A leucine on a surface loop, flanked by a histidine and acidic residues, lies at the centre of this antibody's site on the sulfurtransferase complex subunit TusC, from a Gammaproteobacteria bacterium.

Target sequence: MANQMQKDENQKILTFVSRTAPYGSNRPQLCLDAALAAAVFGQDVNLVFLGDGVLQLIKDQAPQAISSKPLSSTLETLDLYGIKNIYIDQDSMTKNHLLAEDLVLDGRPAGKEVLSELFENSSAVFNL

Starting antibody Fv: VH: EVQLVQSGAEVKKPGSSVKVSCKASGYTFSDSLISWVRQAPGQGLEWMGVIRLIYDRTNYAQKFQGRVTITADESTSTAYMELSSLRSEDTAVYYCARADLDRLFVLDYWGQGTLVTVSS VL: NFMLTQPHSVSESPGKTVTISCTRSSGSILAYYVQWYQQRPGSAPTTVIYENSKRPSGVPDRFSGSIDSSSNSASLTISGLKTEDEADYYCQSNENFSTHFVFGGGTKLTVL

Backbone model:
């Protein structure tokens, strides 16, 4: 019965924006946990990496350089919990000299126009 | 001024290997990528692969996967392309070309080319 | 995993205008920037257009680049043709945010 509620009339499009570098705080992990919780409760979830948040996605990061918890294990679970709409700000990738081959996951590089439309179509946007 | 200077022409036997060098100057070597492109006589440009020093990445065209190795020595600002198991079809001019980190899809400076002739 | 298709050759008289097309086989031509390279016989290629329509310093403004999304193609246009423009021209683009470079087959421009 609970799993059949994923398509009820209360389903919302929720967008979580991760802006924080992976070092020195638990904000990256808190953003991922919030997005995962929303997905578990049957909401349509968009996850957007912006600014220093794109640094969370770089391959081969040392776990000790990231807060108290390895981000890579959480990032690997996103698809398992139904978070398939992952966007990465193109300007932030360019500023950090990042390409798709540098990233631990398959996100969609997104330009300003795509991100603006994404935010406009969202029921709520959480900047974390 | 940005320059890419390649090693001289080589004549090789089938089955051997060739290693072409590309010395970069006039910019910070680690702030770029070096792409290798070849051109057989009378033919078009063919991309072989790339090394990007930031994040230590290489990417090879599928046609050359397993035969090509691209490396770099940051202390001498030199990139290298090694092609193994040479055949007569590998006779070509081999170019190195640079892209700036800010425009990674633009090969803005090219070496003079290195002719590699594979014959018995 | 896409191809860039160019006409094998084009020709035109001095002073006239020529356009060289570059058609992308799959995915949108808008997905990534298109570059154009000029190669004179015996020389390395040089950039004449980058990022669809921008000219490097020293390239005359009679060289222009454009994109047509309806035909999924890029074009290099050379007006006021000079005999020095006789060369091979290549378009190039990449897979989405990737270092996988794709070149067109090249176009021989003859100035008659």
């Amino acid at each position: 019965m609970a799993n059949q509620m994923q398509k009820d009339e209360n389903q919302k499009i929720l967008t979580f924006v991760s802006r924080t570098a992976p070092y020195g705080s638990n904000r990256p992990q808190l953003c991922l946990d919030a997005a995962l919780a929303a997905a578990v409760f049957g909401q349509d979830v968009n996850l957007v990496f912006l600014g220093d948040g794109v640094l969370q996605l770089i391959k081969d990061q040392a776990p000790q350089a990231i807060s108290s918890k390895p981000l890579s294990s959480t990032l690997e679970t996103l698809d398992l919990y139904g978070i398939k709409n992952i966007y990465i700000d193109q300007d932030s990738m360019t500023k950090n000299h990042l390409l798709a081959e540098d990233l631990v996951l398959d996100g969609r590089p997104a330009g300003k126009e795509v991100l603006s439309e994404l935010f406009e179509n969202s029921s709520a946007v959480f900047n974390l | 001024e940005v320059q890419l200077v390649q090693s001289g022409a080589e004549v090789k036997k089938p089955g051997s290997s060739v290693k072409v060098s590309c010395k970069a100057s006039g910019y910070t070597f680690s702030d770029s990528l070096i792409s290798w492109v070849r051109q057989a006589p009378g033919q078009g440009l063919e991309w072989m692969g790339v090394i990007r020093l930031i994040y230590d990445r290489t990417n090879y065209a599928q046609k050359f996967q397993g035969r090509v190795t691209i490396t770099a020595d940051e202390s001498t600002s030199t990139a290298y392309m090694e092609l193994s198991s040479l055949r007569s079809e590998d006779t070509a001019v081999y170019y190195c070309a640079r892209a700036d980190l800010d425009r990674l899809f633009v090969l803005d400076y090219w070496g003079q080319g290195t002719l590699v002739t594979v014959s018995s | 995993n896409f191809m860039l298709t160019q006409p094998h050759s084009v020709s035109e008289s001095p002073g006239k205008t020529v356009t060289i097309s570059c058609t992308r086989s799959s995915g949108s031509i808008l997905a990534y920037y298109v570059q154009w390279y000029q190669q004179r016989p015996g020389s390395a290629p040089t950039t004449v257009i980058y990022e669809n329509s921008k000219r490097p310093s020293g390239v005359p403004d009679r060289f222009s680049g454009s994109i047509d999304s309806s035909s999924n193609s890029a074009s290099l246009t050379i007006s006021g043709l000079k005999t020095e423009d006789e060369a091979d021209y290549y378009c190039q683009s990449n897979e989405n945010f990737s270092t996988h470079f794709v070149f067109g087959g090249g176009t021989k421009l003859t100035v008659l």

All structures and binding effects here are computed rather than measured, with a model scoring each interface. Numbering runs sequentially along each chain, and antibody residues are marked heavy or light.

At the start, heavy Arg52, Leu104 and Phe105 and light Thr99 surround that leucine, target Leu99. Heavy Arg52 and Arg57 form salt bridges with target Asp102, while light Phe97 rests against target Gln90, Met93 and Pro109. This design is the current lead until a mutant outperforms it.

## Larger side chains in two loops

What happens with heavy L101F + light S28R + light A31I? Predicted affinity decreases, and the starting design stays. Heavy Leu101 originally lies against target His97 and hydrogen-bonds to it through its backbone, while light Ser28 and Ala31 make no steady contact. The mutant cannot be placed reliably, so contacts do not explain the loss.

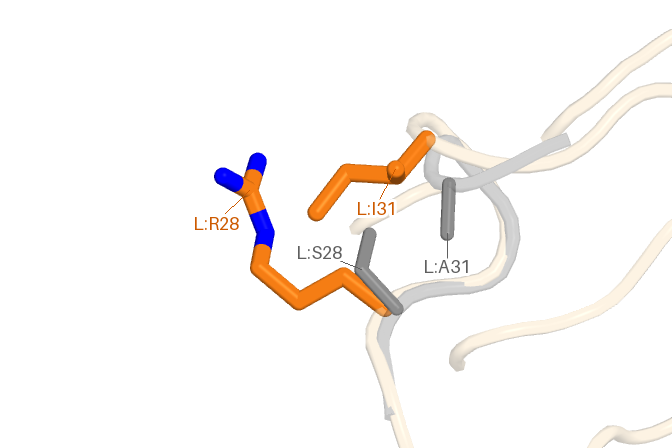
Light A31I and S28R overlaid on the earlier pose, with old side chains gray and new ones orange; target residues, otherwise blue, are too distant to draw. In every panel, a dashed line is a polar contact in that particular model; the text goes by what most predictions agree on, which may be fewer bonds.

## Phenylalanine and arginine

How does heavy L101F + light S28R fare? It outperforms the start in silico and becomes the current lead. Heavy Phe101 keeps both interactions with target His97, and light Arg28 forms a new salt bridge with target Glu117, plausibly because arginine supplies reach and positive charge.

The pose also shifts: heavy Arg57 pairs with target Glu101, while heavy Tyr55 loses contacts. Neither replacement can take sole credit, but comparison with the previous mutant shows that light A31I is costly in this setting.

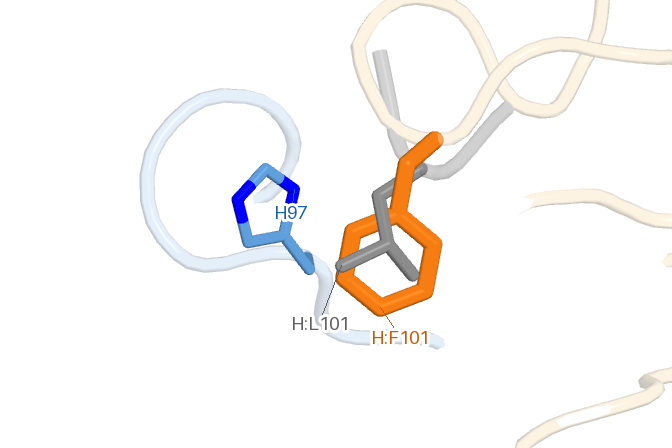
Heavy L101F beside target His97.

## A longer acid and smaller light-chain residues

What follows from heavy D102E + light A31G + light F97L? A large predicted loss. In the current lead, light Phe97 nestles among target Ile88, Met93, Leu99 and Pro109, and the backbone of light Ala31 hydrogen-bonds to target Gln90. Heavy Asp102 only grazes the target. Leucine may fill the ring's space poorly, though no dependable pose supports that inference.

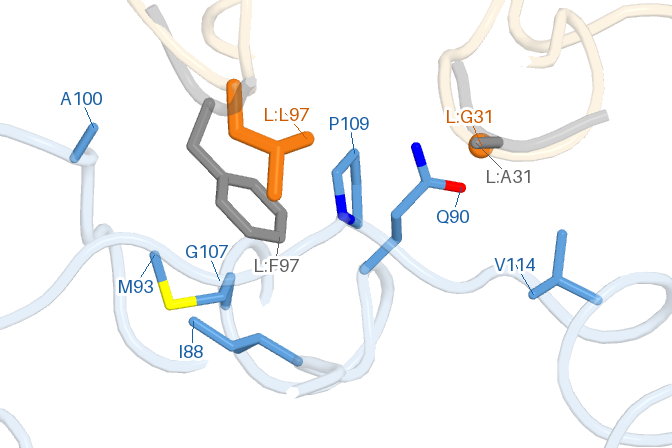
Light F97L and A31G overlaid on the earlier pose, near target Ile88, Gln90, Met93 and Pro109.

## Serine at heavy 102

Does heavy D102S alone make a difference? It is predicted to impair binding and is set aside. Heavy Asp102 just brushes target Thr94 and His97, and the serine mutant has no reliable pose. Such faint contacts leave the cost of removing the charge unexplained.

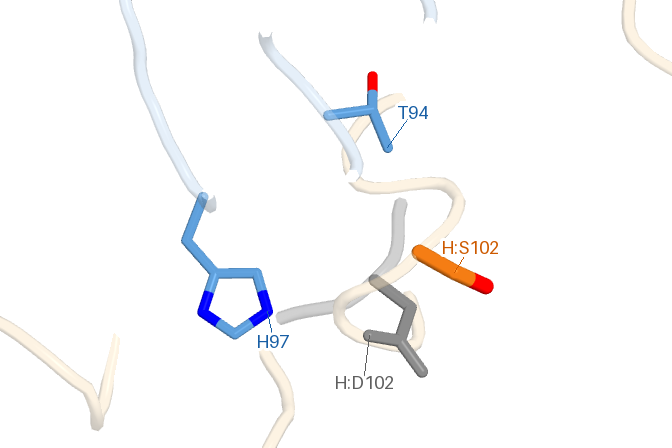
Heavy D102S with target Thr94 and His97.

## Exchanging leucine and phenylalanine

Where does heavy L104F + light R28S + light F97L land? It is inferior by the score. Heavy Leu104 normally touches target His97 and Leu99. The mutant enlarges it while removing both the arginine that pairs with target Glu117 and the light Phe97 ring. Any of these could matter, and the new arrangement is uncertain.

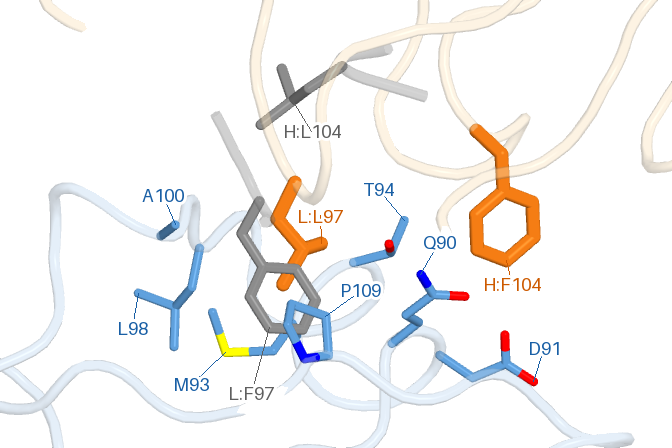
Light F97L and heavy L104F among target Gln90, Met93, Thr94, Leu98 and Pro109.

## Tyrosine and isoleucine

What about heavy L104Y + light A31I? Predicted affinity decreases sharply. Tyrosine may be too bulky where heavy Leu104 meets target His97 and Leu99. However, light A31I has already been costly in this background, and without a trustworthy pose the contacts cannot apportion the loss.

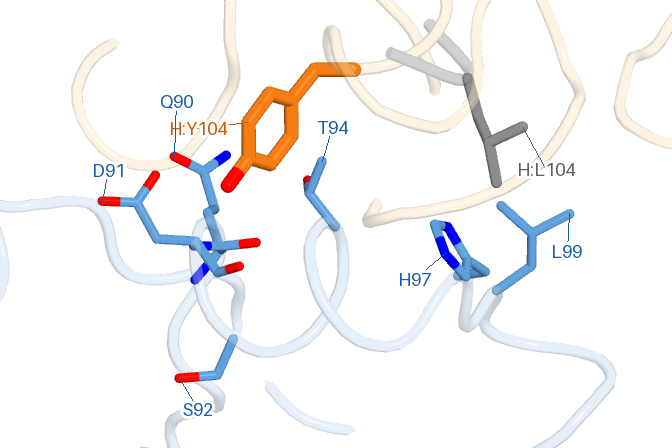
Heavy L104Y overlaid on the earlier pose, near target Gln90, Thr94, His97 and Leu99.

## Three polar replacements

How does the model judge heavy D102S + heavy F105Y + light Y32N? The mutant is far superior by the score, and all three replacements enter the current lead. Heavy Tyr105 keeps a ring against target Leu99, and heavy Ser102 remains as peripheral as the aspartate was. Light Asn32 largely withdraws from target Pro109, which light Asn96 now contacts. Light Ala31 loses its hydrogen bond to target Gln90, and light Thr99 leaves target Leu99.

These modest changes do not readily explain so large a gain. Since heavy D102S underperforms alone, its companions apparently outweigh or alter its effect.

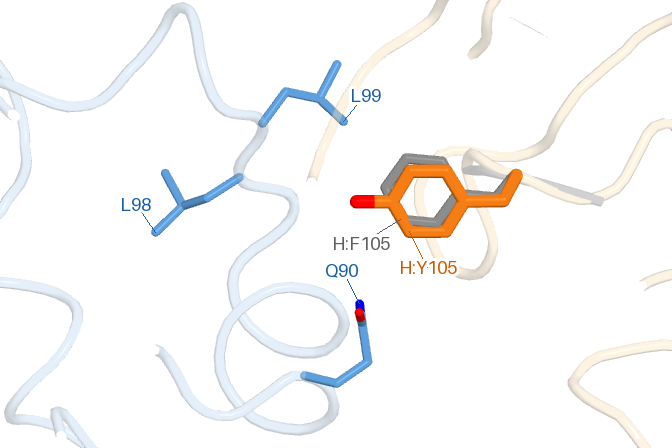
Heavy F105Y beside target Gln90, Leu98 and Leu99.

## Light positions 33 and 96

What does light Y33K + light N96Q do? It underperforms badly in silico. Light Tyr33 lies against target Gln90 and hydrogen-bonds to target Asp91, while light Asn96 touches target Pro109. Lysine could in principle pair with the acid, but it lacks the ring's flat surface. That is one possible cause, as the mutant's placement is unresolved.

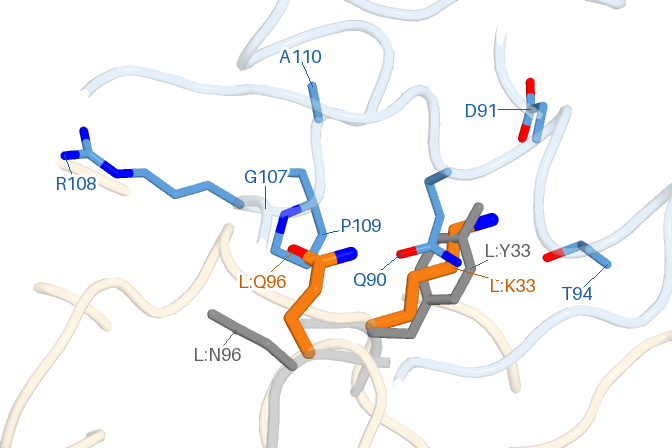
Light N96Q and Y33K overlaid on the earlier pose, near target Gln90, Asp91 and Pro109.

## Valine at light 96

And light N96V by itself? The result is a predicted loss. Valine contacts target Gln90 instead of Pro109, and the pose shifts. Heavy Tyr55 gains contacts, but heavy Arg52 and Phe101 lose their hydrogen bonds to target His97, and heavy Arg52 leaves target Leu99. The asparagine may therefore help keep the antibody aligned on the central loop.

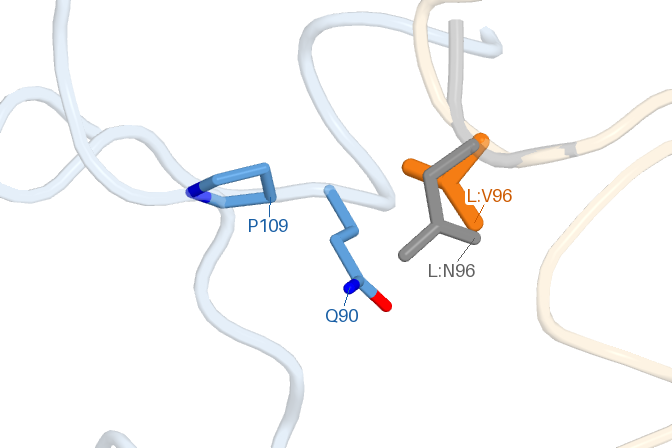
Light N96V with target Gln90 and Pro109, the old binder overlaid on the new pose.

## Two starting residues revisited

What comes of heavy S102D + light R28S? The pair is predicted to impair binding. Heavy residue 102 skims target Thr94 and His97 either way, whereas light Ser28 gives up the salt bridge to target Glu117. That lost charge pair is the likelier cause, although the replacements are not separated here.

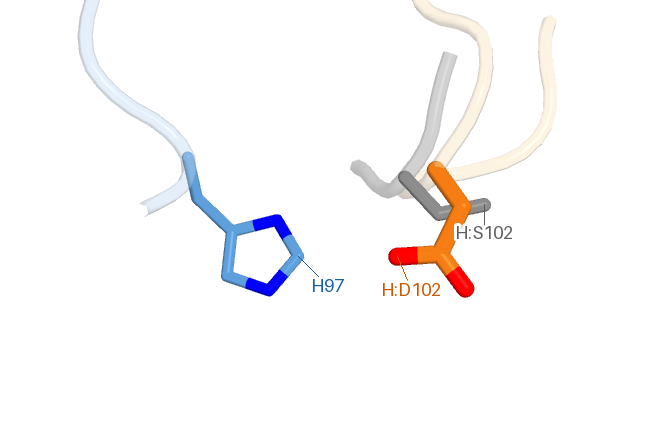
Heavy S102D next to target His97.

## Tryptophan and asparagine

How does heavy Y105W + light R28N compare with the current lead? It is far inferior by the score. Asparagine cannot preserve the salt bridge to target Glu117, and tryptophan may crowd the place where heavy Tyr105 meets target Leu99. Both ideas rest on the old contacts, because the mutant yields no convincing pose.

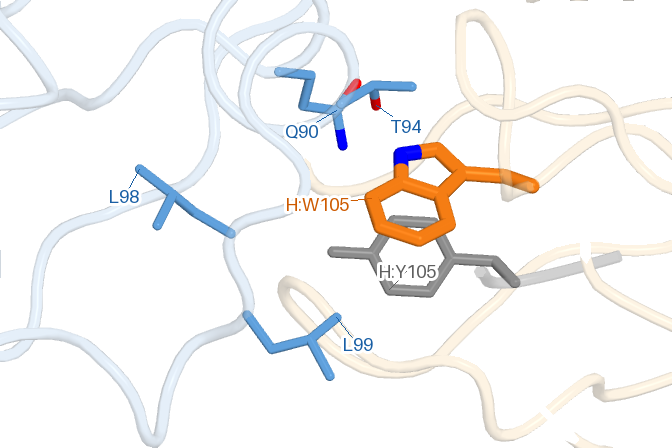
Heavy Y105W with target Gln90, Thr94, Leu98 and Leu99.

## Replacements across three loops

What is the effect of heavy R57P + heavy Y105R + light Y33T? Predicted affinity decreases steeply, with no clear pose. The tyrosine rings facing target Leu99 and Gln90 both disappear. Heavy Arg57 has only a glancing contact with target Glu101 at this stage, but proline could distort its loop.

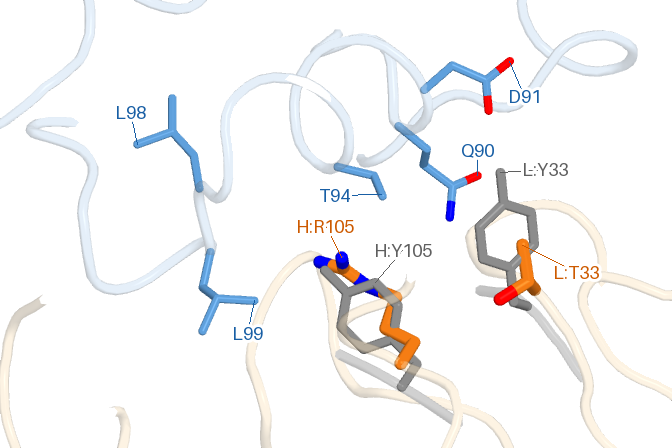
Heavy Y105R and light Y33T near target Gln90, Asp91 and Leu99.

## Heavy positions 101 and 105

Where does heavy F101S + heavy Y105R leave the design? It brings a large predicted loss. Heavy Phe101 and Tyr105 cover target His97 and Leu99, and a small polar residue and a charged one probably make poor substitutes for those rings. The new contacts cannot be established.

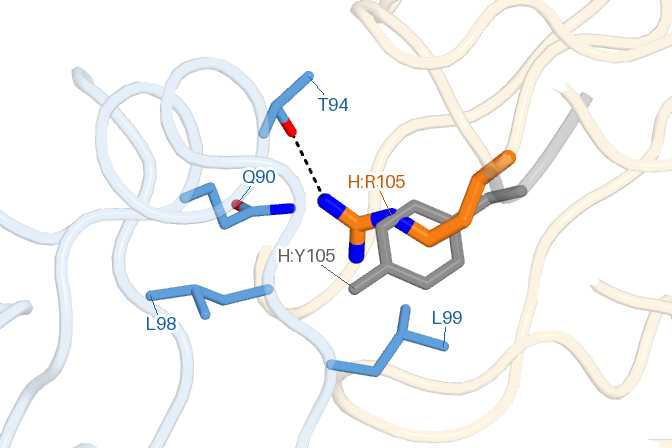
Heavy Y105R beside target Gln90, Thr94, Leu98 and Leu99.

## Serine and leucine in the light chain

How does light A31S + light F97L perform? It underperforms by a wide margin in silico and has no dependable pose. Light Ala31 only grazes target Gln90 and Pro109, whereas light Phe97 spans a broad, partly hydrophobic patch. Every mutant carrying light F97L loses ground, which suggests that the ring matters, though that replacement is never tested alone.

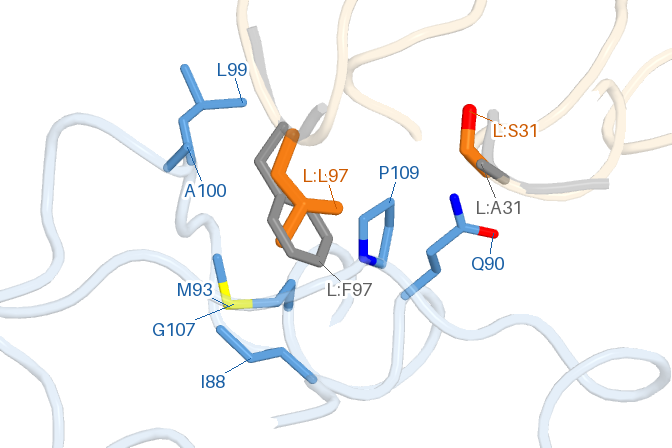
Light F97L and A31S among target Ile88, Gln90, Met93, Leu99 and Pro109.

## Isoleucine at light 31

What does light A31I do on its own in the current lead? Predicted affinity increases, and the replacement is kept. Where alanine hardly reaches the target, isoleucine lies against target Arg108, Pro109 and Val114, whose nonpolar surfaces probably suit its branched side chain. Light Leu30 moves from target Glu113 to Val114, and light Thr99 regains target Leu99, although heavy Phe101 and light Tyr33 lose hydrogen bonds.

The same replacement is costly before heavy D102S + heavy F105Y + light Y32N arrive. Perhaps the smaller neighbour at light 32 makes room for it, but no mutant isolates that link.

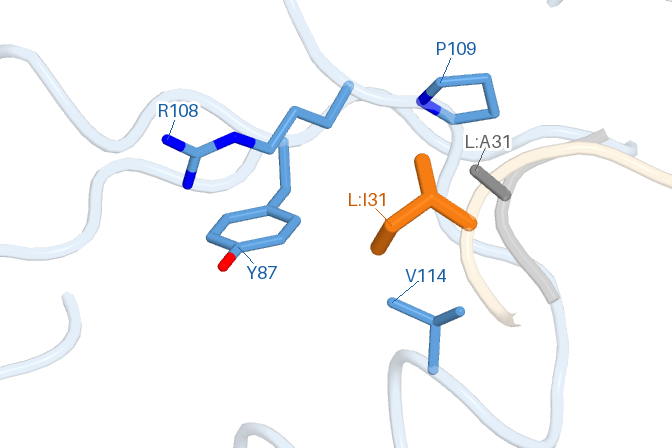
Light A31I beside target Tyr87, Arg108, Pro109 and Val114.

## What the predictions favor

The best design overall, far superior to the start by the score, carries heavy L101F + D102S + F105Y and light S28R + A31I + Y32N. Its interface is modelled with confidence.

Final sequence: VH: EVQLVQSGAEVKKPGSSVKVSCKASGYTFSDSLISWVRQAPGQGLEWMGVIRLIYDRTNYAQKFQGRVTITADESTSTAYMELSSLRSEDTAVYYCARADFSRLYVLDYWGQGTLVTVSS VL: NFMLTQPHSVSESPGKTVTISCTRSSGRILINYVQWYQQRPGSAPTTVIYENSKRPSGVPDRFSGSIDSSSNSASLTISGLKTEDEADYYCQSNENFSTHFVFGGGTKLTVL

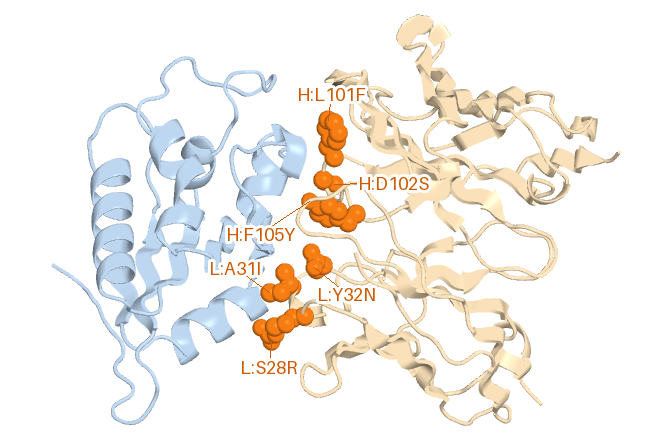
The whole final complex, with the target pale blue, the binder pale orange and side chains that differ from the start as orange spheres.

The predictions favor an aromatic ring at light 97, set among target Ile88, Met93, Leu99 and Pro109, with a backbone hydrogen bond to target Ala100. They also favor heavy Phe101 against target His97, heavy Leu104 and Tyr105 against target Leu99, and light Tyr33 against target Gln90.

Around this core, positive charges meet the target's acids: heavy Arg52 and Arg57 pair with target Glu101 and Asp102, and light Arg28 with target Glu117. Light Asn96 suits the surface at target Gly107 and Pro109. Aliphatic side chains at light 30 and 31 cover target Val114, with isoleucine at 31 favored only in the later background.

The predictions disfavor valine at light 96, along with combinations that shrink light Phe97, remove light Arg28 or Tyr33, enlarge heavy Leu104, or put arginine or tryptophan at heavy 105.